Editing a nanobody against a DUF2564 family protein

The target is a DUF2564 family protein from Bacillaceae.

Target sequence: MTRPSEERYGYNELKQVEMAIKSAEHMVGQATRSMDEGQLQAATQALEDAKKQYYDAFSHQTGVDQAFFEFSSELIDKLSHQLDEARD

Starting nanobody, numbered sequentially along the chain: QVQLVESGGGSVQAGGSLRLSCAASGRTSSIRLMAWFRQAPGKERENVAVIIVRISVAYYAESVKGRFTISRDNAKNTVYLQMNSLKPEDTAVYYCAAAEKYIRDSEEPEKYDYWGQGTQVTVSS

All structures and outcomes here are predictions from a model, and none has been checked by experiment.

Round 1 makes the edit R104A in the nanobody's CDR3, and predicted affinity rises sharply. Arg104 only grazed the target's loop at Gln61, Thr62 and Val64, whereas alanine nestles against Gln61 and Thr62. The backbone of binder Tyr102 also gains a hydrogen bond to Gln61, although its packing against target Gln66 is lost. A small side chain probably lets the two loops sit closer. This design becomes the current lead.

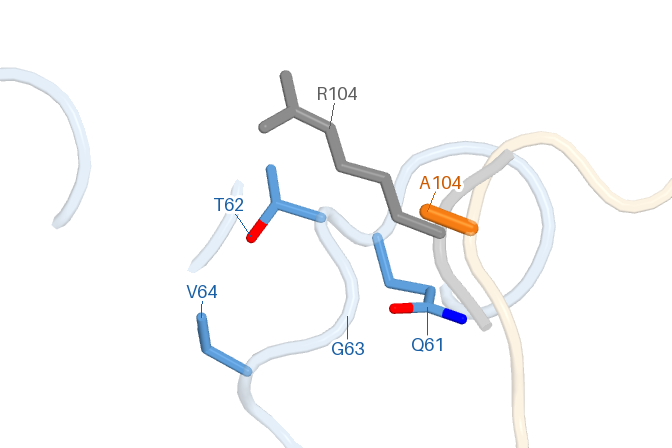
R104A beside target Gln61, Thr62 and Val64, with the old side chain in gray, the new one in orange and target residues in blue. Here and below, any dashes link polar atoms that lie close in one sampled model; only those that persist from model to model count as bonds in the text.

Round 2 tries I55V in CDR2 and ranks lower than the current lead. Valine touches the same target residues as isoleucine: Tyr54, Ser73 and Ile76. Next door, however, binder Arg54 loses its hydrogen bonds to target Ser73 and the Glu70 backbone, along with its contact with Asp77. Isoleucine's extra carbon may help seat this stretch of the loop.

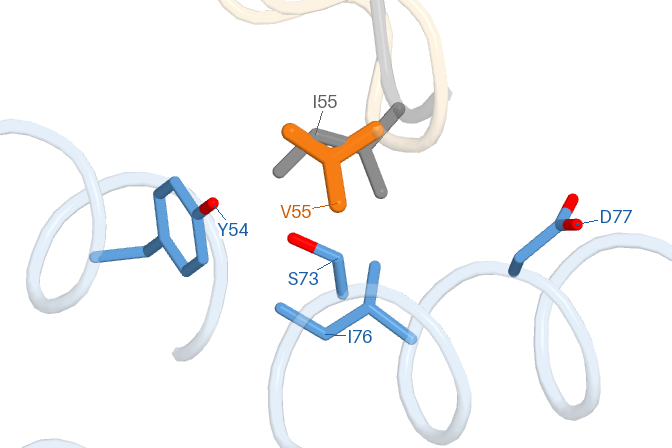
I55V with target Tyr54, Ser73, Ile76 and Asp77.

In round 3, Y102N in CDR3 is predicted to be strongly deleterious. Binder Tyr102 lies against target Phe58, Phe69 and Glu70, hydrogen-bonds to Ser73, and uses its backbone to bond with Gln61 and Gln66. With asparagine, the model finds no reliable way to place the nanobody. A short amide probably cannot replace the ring's broad contact with the two phenylalanines.

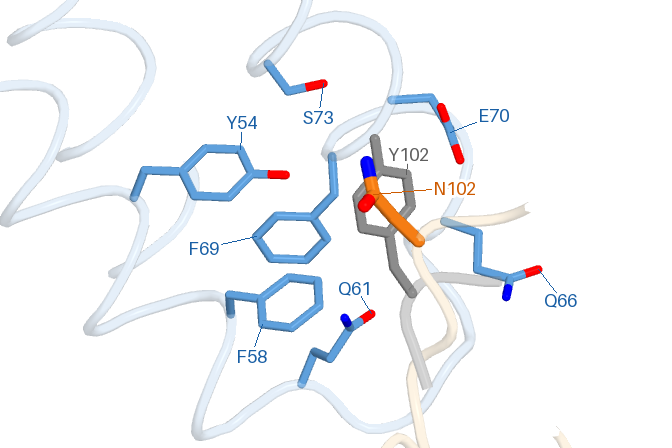
Y102N with target Phe58, Gln66, Phe69, Glu70 and Ser73.

Round 4 brings I52T in CDR2, which scores far below the current lead. Binder Ile52 rests on the target's Tyr54 and Phe58, and the threonine variant yields no trustworthy complex. Threonine is branched like isoleucine, but it is smaller and carries a hydroxyl, which is likely costly to bury against aromatic rings.

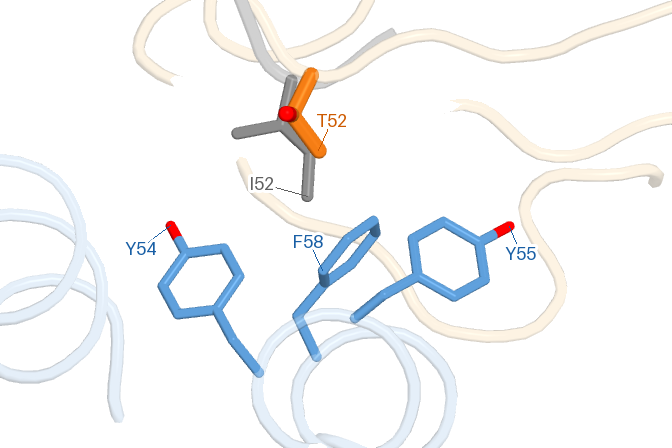
I52T with target Tyr54, Tyr55 and Phe58.

With I55Y in round 5, predicted affinity falls steeply. Isoleucine's contacts with target Tyr54, Ser73 and Ile76 give way to an arrangement too uncertain to interpret. Taken with the valine result, this suggests a snug site, which a smaller side chain underfills and a large ring overcrowds.

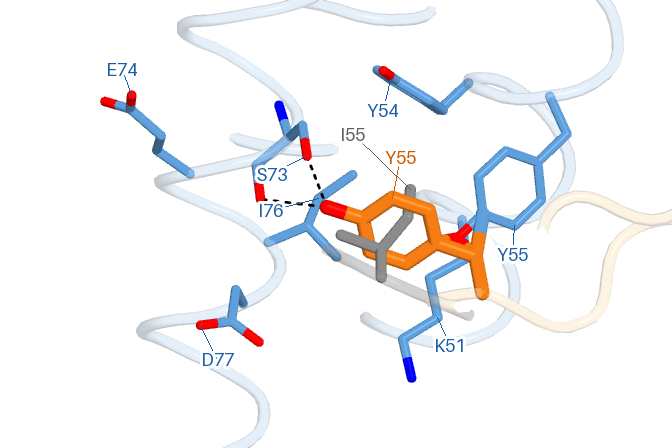
I55Y with target Tyr54, Ser73, Ile76 and Asp77.

Round 6 tests R54N in CDR2 and ranks much lower. Binder Arg54 forms salt bridges with target Glu70 and Glu74, hydrogen-bonds to Ser73 and stretches as far as Asp77. Asparagine manages only a hydrogen bond to the Ser73 backbone. Elsewhere, binder Tyr59 picks up target Ser59, while binder Tyr102 loses its bond to Gln61. This acidic helix face appears to need arginine's reach and positive charge.

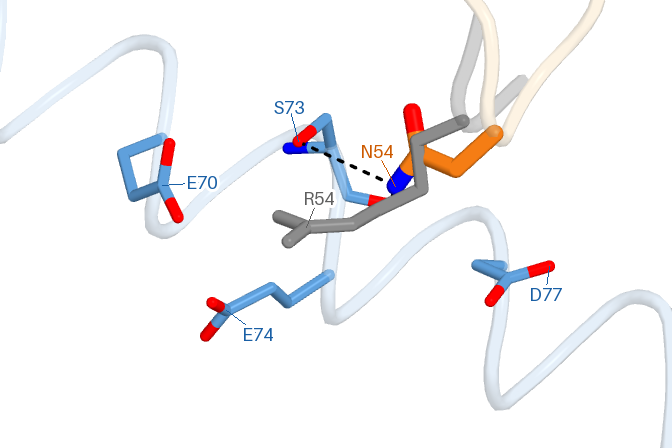
R54N with target Glu70, Ser73, Glu74 and Asp77.

The edit in round 7, S106R in CDR3, is predicted to be beneficial. Serine sat against target Phe58, while arginine only brushes Phe58 and Ser59. Binder Tyr59 gains a hydrogen bond to the backbone of target Tyr55, but these contacts do not clearly explain the improvement. The current lead now carries R104A/S106R.

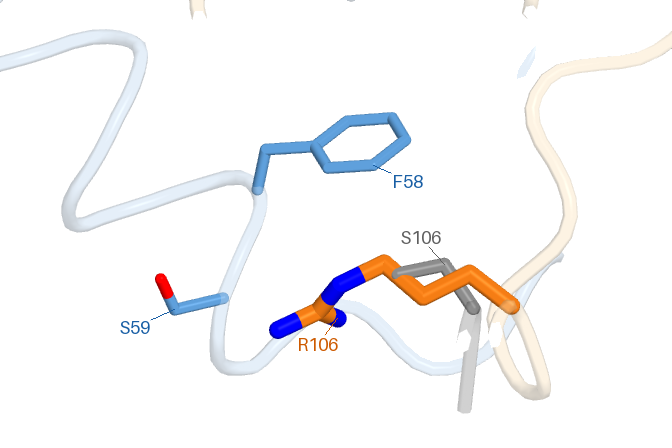
S106R with target Phe58 and Ser59.

Round 8 applies Y102N to this updated background, and it again scores far below the current lead. Here the tyrosine touches target Phe58, Gln66, Phe69 and Glu70 and hydrogen-bonds to Glu70 and Ser73. Asparagine once more leaves the docking unresolved, so binder Arg106 does not compensate for the missing ring.

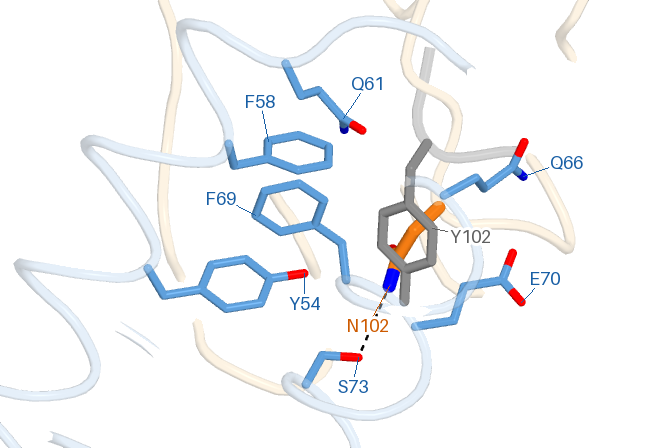
Y102N in the Arg106 background, with target Phe58, Gln66, Phe69, Glu70 and Ser73.

Round 9 introduces Y59R in CDR2, and predicted affinity falls. Binder Tyr59 lay against target Tyr55 and Phe58. Arginine keeps the Tyr55 contact and adds a salt bridge to Asp56, but gives up Phe58 and the hydrogen bond to the Tyr55 backbone. Binder Ile52 gains a contact with Tyr55, while binder Tyr102, Ile103 and Ala104 all let go of target Gln61. The new charge pair seems a poor trade for the aromatic packing and loop contacts.

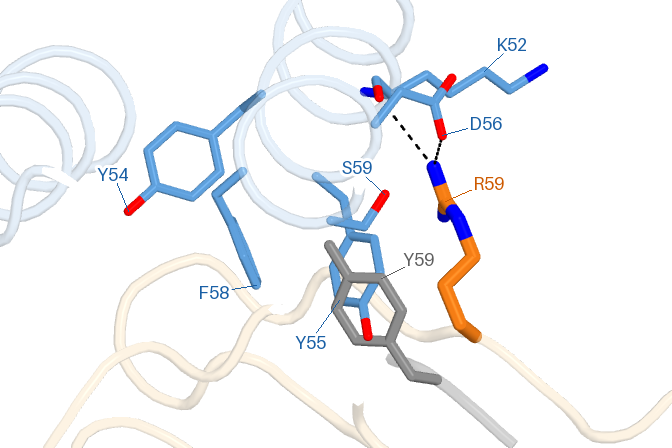
Y59R with target Tyr55, Asp56 and Phe58.

Round 10 moves to CDR1 with L33R, predicted to be highly deleterious. Binder Leu33 leans on target Phe58, and with arginine there the model cannot settle on a complex. A long, charged side chain is probably hard to accommodate among the nonpolar groups gathered around that ring.

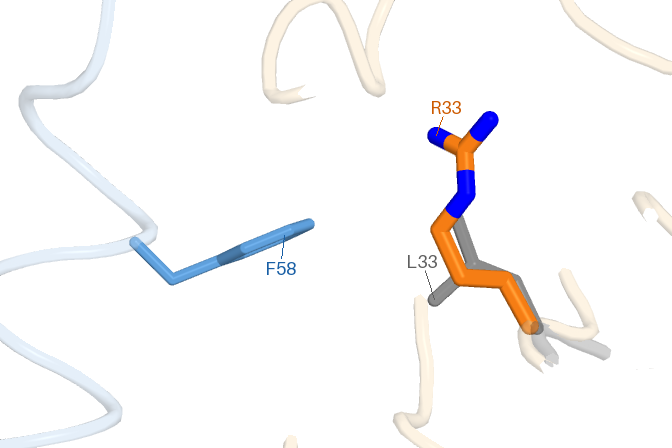
L33R with target Phe58.

In round 11, Y102W ranks lower than the current lead. Tryptophan keeps tyrosine's packing partners on the target and adds Val64 and Ser73, but loses the hydrogen bonds to Ser73 and Gln61. Binder Ile103 also loses its bond to Gln61, and Ala104 comes away from Gln61 and Thr62. The larger ring may push CDR3 off the target's loop, so touching more residues need not help.

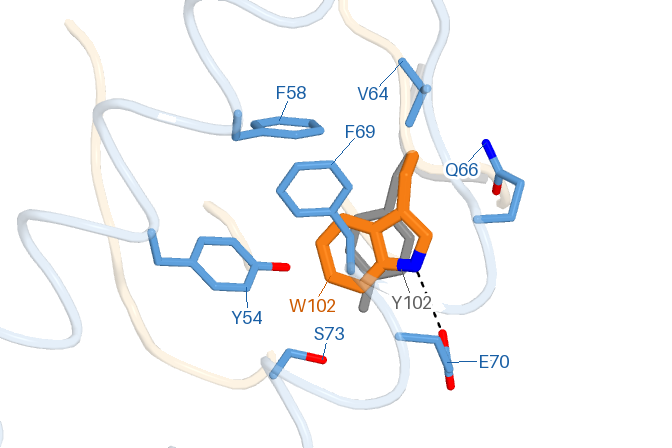
Y102W with target Phe58, Val64, Gln66, Phe69, Glu70 and Ser73.

Y59Q, in round 12, scores well below the current lead, a large drop. Glutamine still reaches target Tyr55 and Phe58 and adds Ser59, but the hydrogen bond to the Tyr55 backbone disappears. Binder Tyr102 and Ile103 lose their bonds to target Gln61, and Ala104 leaves Thr62. As with arginine, a flexible polar chain seems a poor substitute for a flat ring here.

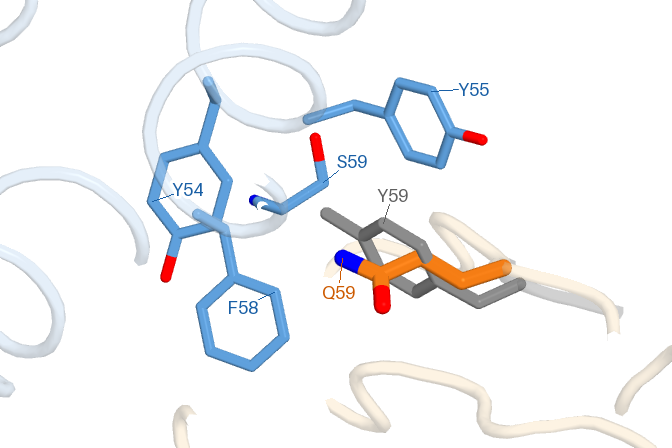
Y59Q with target Tyr55, Phe58 and Ser59.

Round 13 tries I52V, which is predicted to be neutral. Valine preserves the contacts with target Tyr54 and Phe58, and binder Arg106 settles more closely against Phe58. Valine and threonine are nearly the same size, so the setback with I52T probably came from polarity. The current lead keeps Ile52.

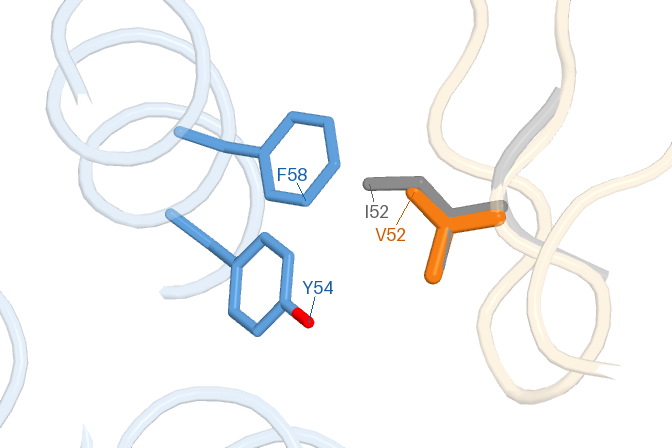
I52V with target Tyr54 and Phe58.

For V57W in CDR2, the edit of round 14, predicted affinity falls a long way. Binder Val57 fits against target Lys51 and Tyr55, while the tryptophan variant has no dependable placement. The likeliest reading is that there is too little room beside this helix for a double ring.

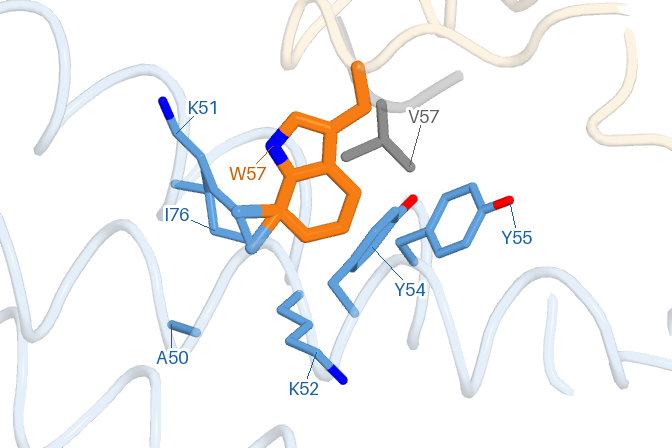
V57W with target Lys51, Tyr54 and Tyr55.

Round 15 makes Y59F, and it scores above the current lead. Phenylalanine retains the packing against target Tyr55 and Phe58, without the hydrogen bond to the Tyr55 backbone. Binder Arg54 also loses its bond to the backbone of target Glu70. No new contact explains the gain, but alongside the arginine and glutamine results it suggests that the ring matters and the hydroxyl is dispensable. The current lead becomes Y59F/R104A/S106R.

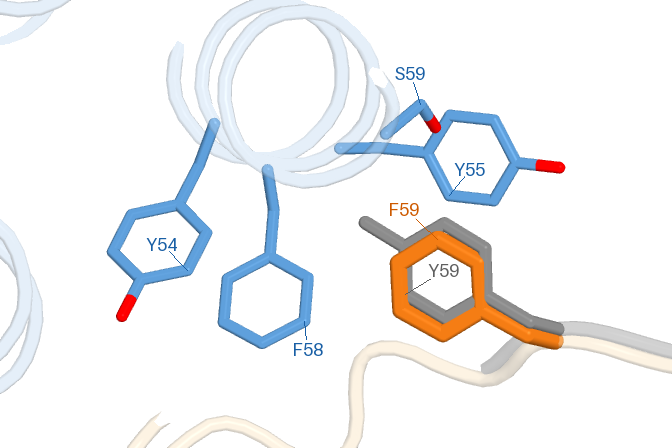
Y59F with target Tyr55 and Phe58.

In round 16, Y102E is predicted to be deleterious. Glutamate hydrogen-bonds to target Tyr54 and Ser73 and still touches Phe58 and Glu70, but loses Phe69 and the backbone bond to Gln66. The surroundings rearrange: binder Arg32 gains a salt bridge to target Glu74, and binder Arg54 gains one to Asp77 while losing its bridge to Glu70 and its bond to Ser73. Binder Phe59 reaches target Ser59, and binder Leu33 parts from Phe58. The new polar contacts apparently cannot make up for the ring.

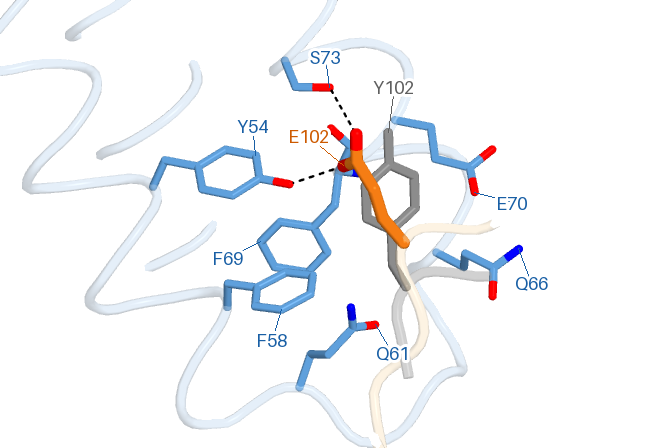
Y102E with target Tyr54, Phe58, Phe69, Glu70 and Ser73.

Round 17 tests Y102G, which ranks far lower. Glycine removes the side chain that lay against target Phe58, Phe69 and Glu70, and no credible binding arrangement emerges. It probably leaves a gap and makes CDR3 more flexible as well.

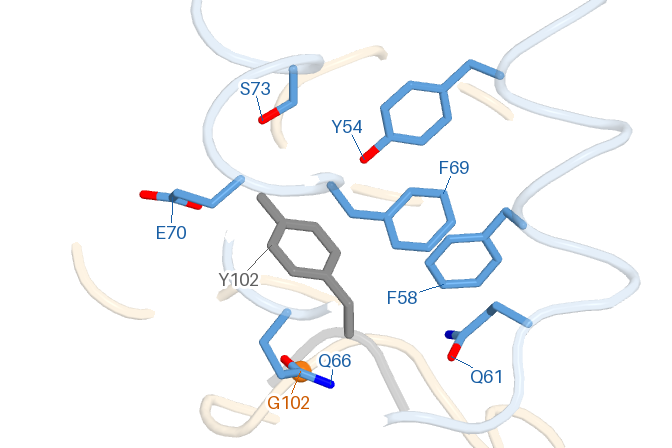
Y102G laid onto the earlier design's pose, with target Phe58, Phe69, Glu70 and Ser73.

With Y102L in round 18, predicted affinity falls. Leucine keeps the packing against target Phe58, Phe69 and Glu70 but none of tyrosine's hydrogen bonds. Binder Leu33 loses target Phe58, while binder Phe59 gains Ser59. Nonpolar bulk alone seems insufficient, and of the residues tried here, tyrosine appears to combine size, packing and hydrogen bonding best.

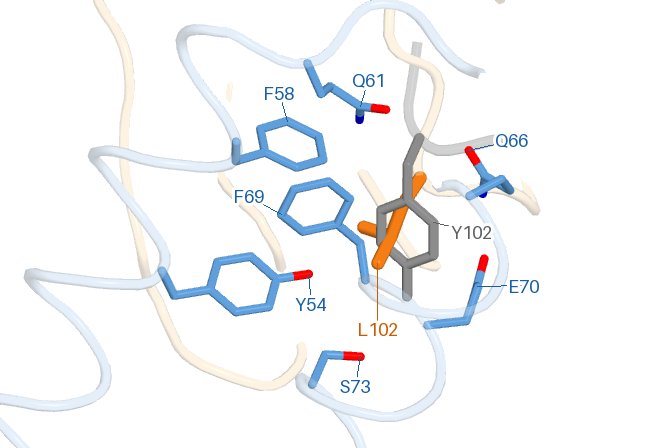
Y102L with target Phe58, Phe69, Glu70 and Ser73.

The best design overall is Y59F/R104A/S106R, which ranks far above the starting nanobody and has a confidently modelled interface.

Final sequence: QVQLVESGGGSVQAGGSLRLSCAASGRTSSIRLMAWFRQAPGKERENVAVIIVRISVAFYAESVKGRFTISRDNAKNTVYLQMNSLKPEDTAVYYCAAAEKYIADREEPEKYDYWGQGTQVTVSS

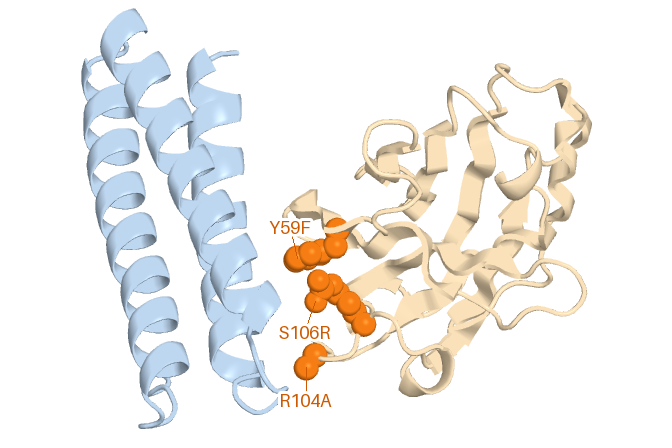
The whole final complex, with the target in pale blue, the nanobody in pale orange and the side chains that differ from the start as orange spheres.

Against this target, the predictions favor a closely fitted nonpolar surface over its Tyr54, Tyr55 and Phe58. On the binder, that means leucine at 33, isoleucine or valine at 52, isoleucine at 55, a compact valine at 57 and an aromatic ring at 59, preferably phenylalanine. Binder position 102 does best as tyrosine, which lies against target Phe58 and Phe69 while hydrogen-bonding to Glu70 and Ser73.

Along the target's acidic stretch of Glu70, Glu74 and Asp77, the predictions favor a long, positive arginine at binder position 54. Binder Arg32 also pairs with Glu70, though it was never edited. At the target's Gln61 and Thr62, a small alanine at binder position 104 is preferred, probably because it lets the CDR3 backbone come close enough to hydrogen-bond. Arginine is favored over serine at 106, for reasons that remain unclear.

The predictions argue against the polar or charged replacements tried at binder positions 33, 52 and 59, large rings at 55 and 57, trimming Ile55 or Arg54, and replacing Tyr102. An added salt bridge or a wider footprint is not expected to help when it disturbs the aromatic packing or pulls CDR3 away from the target's loop.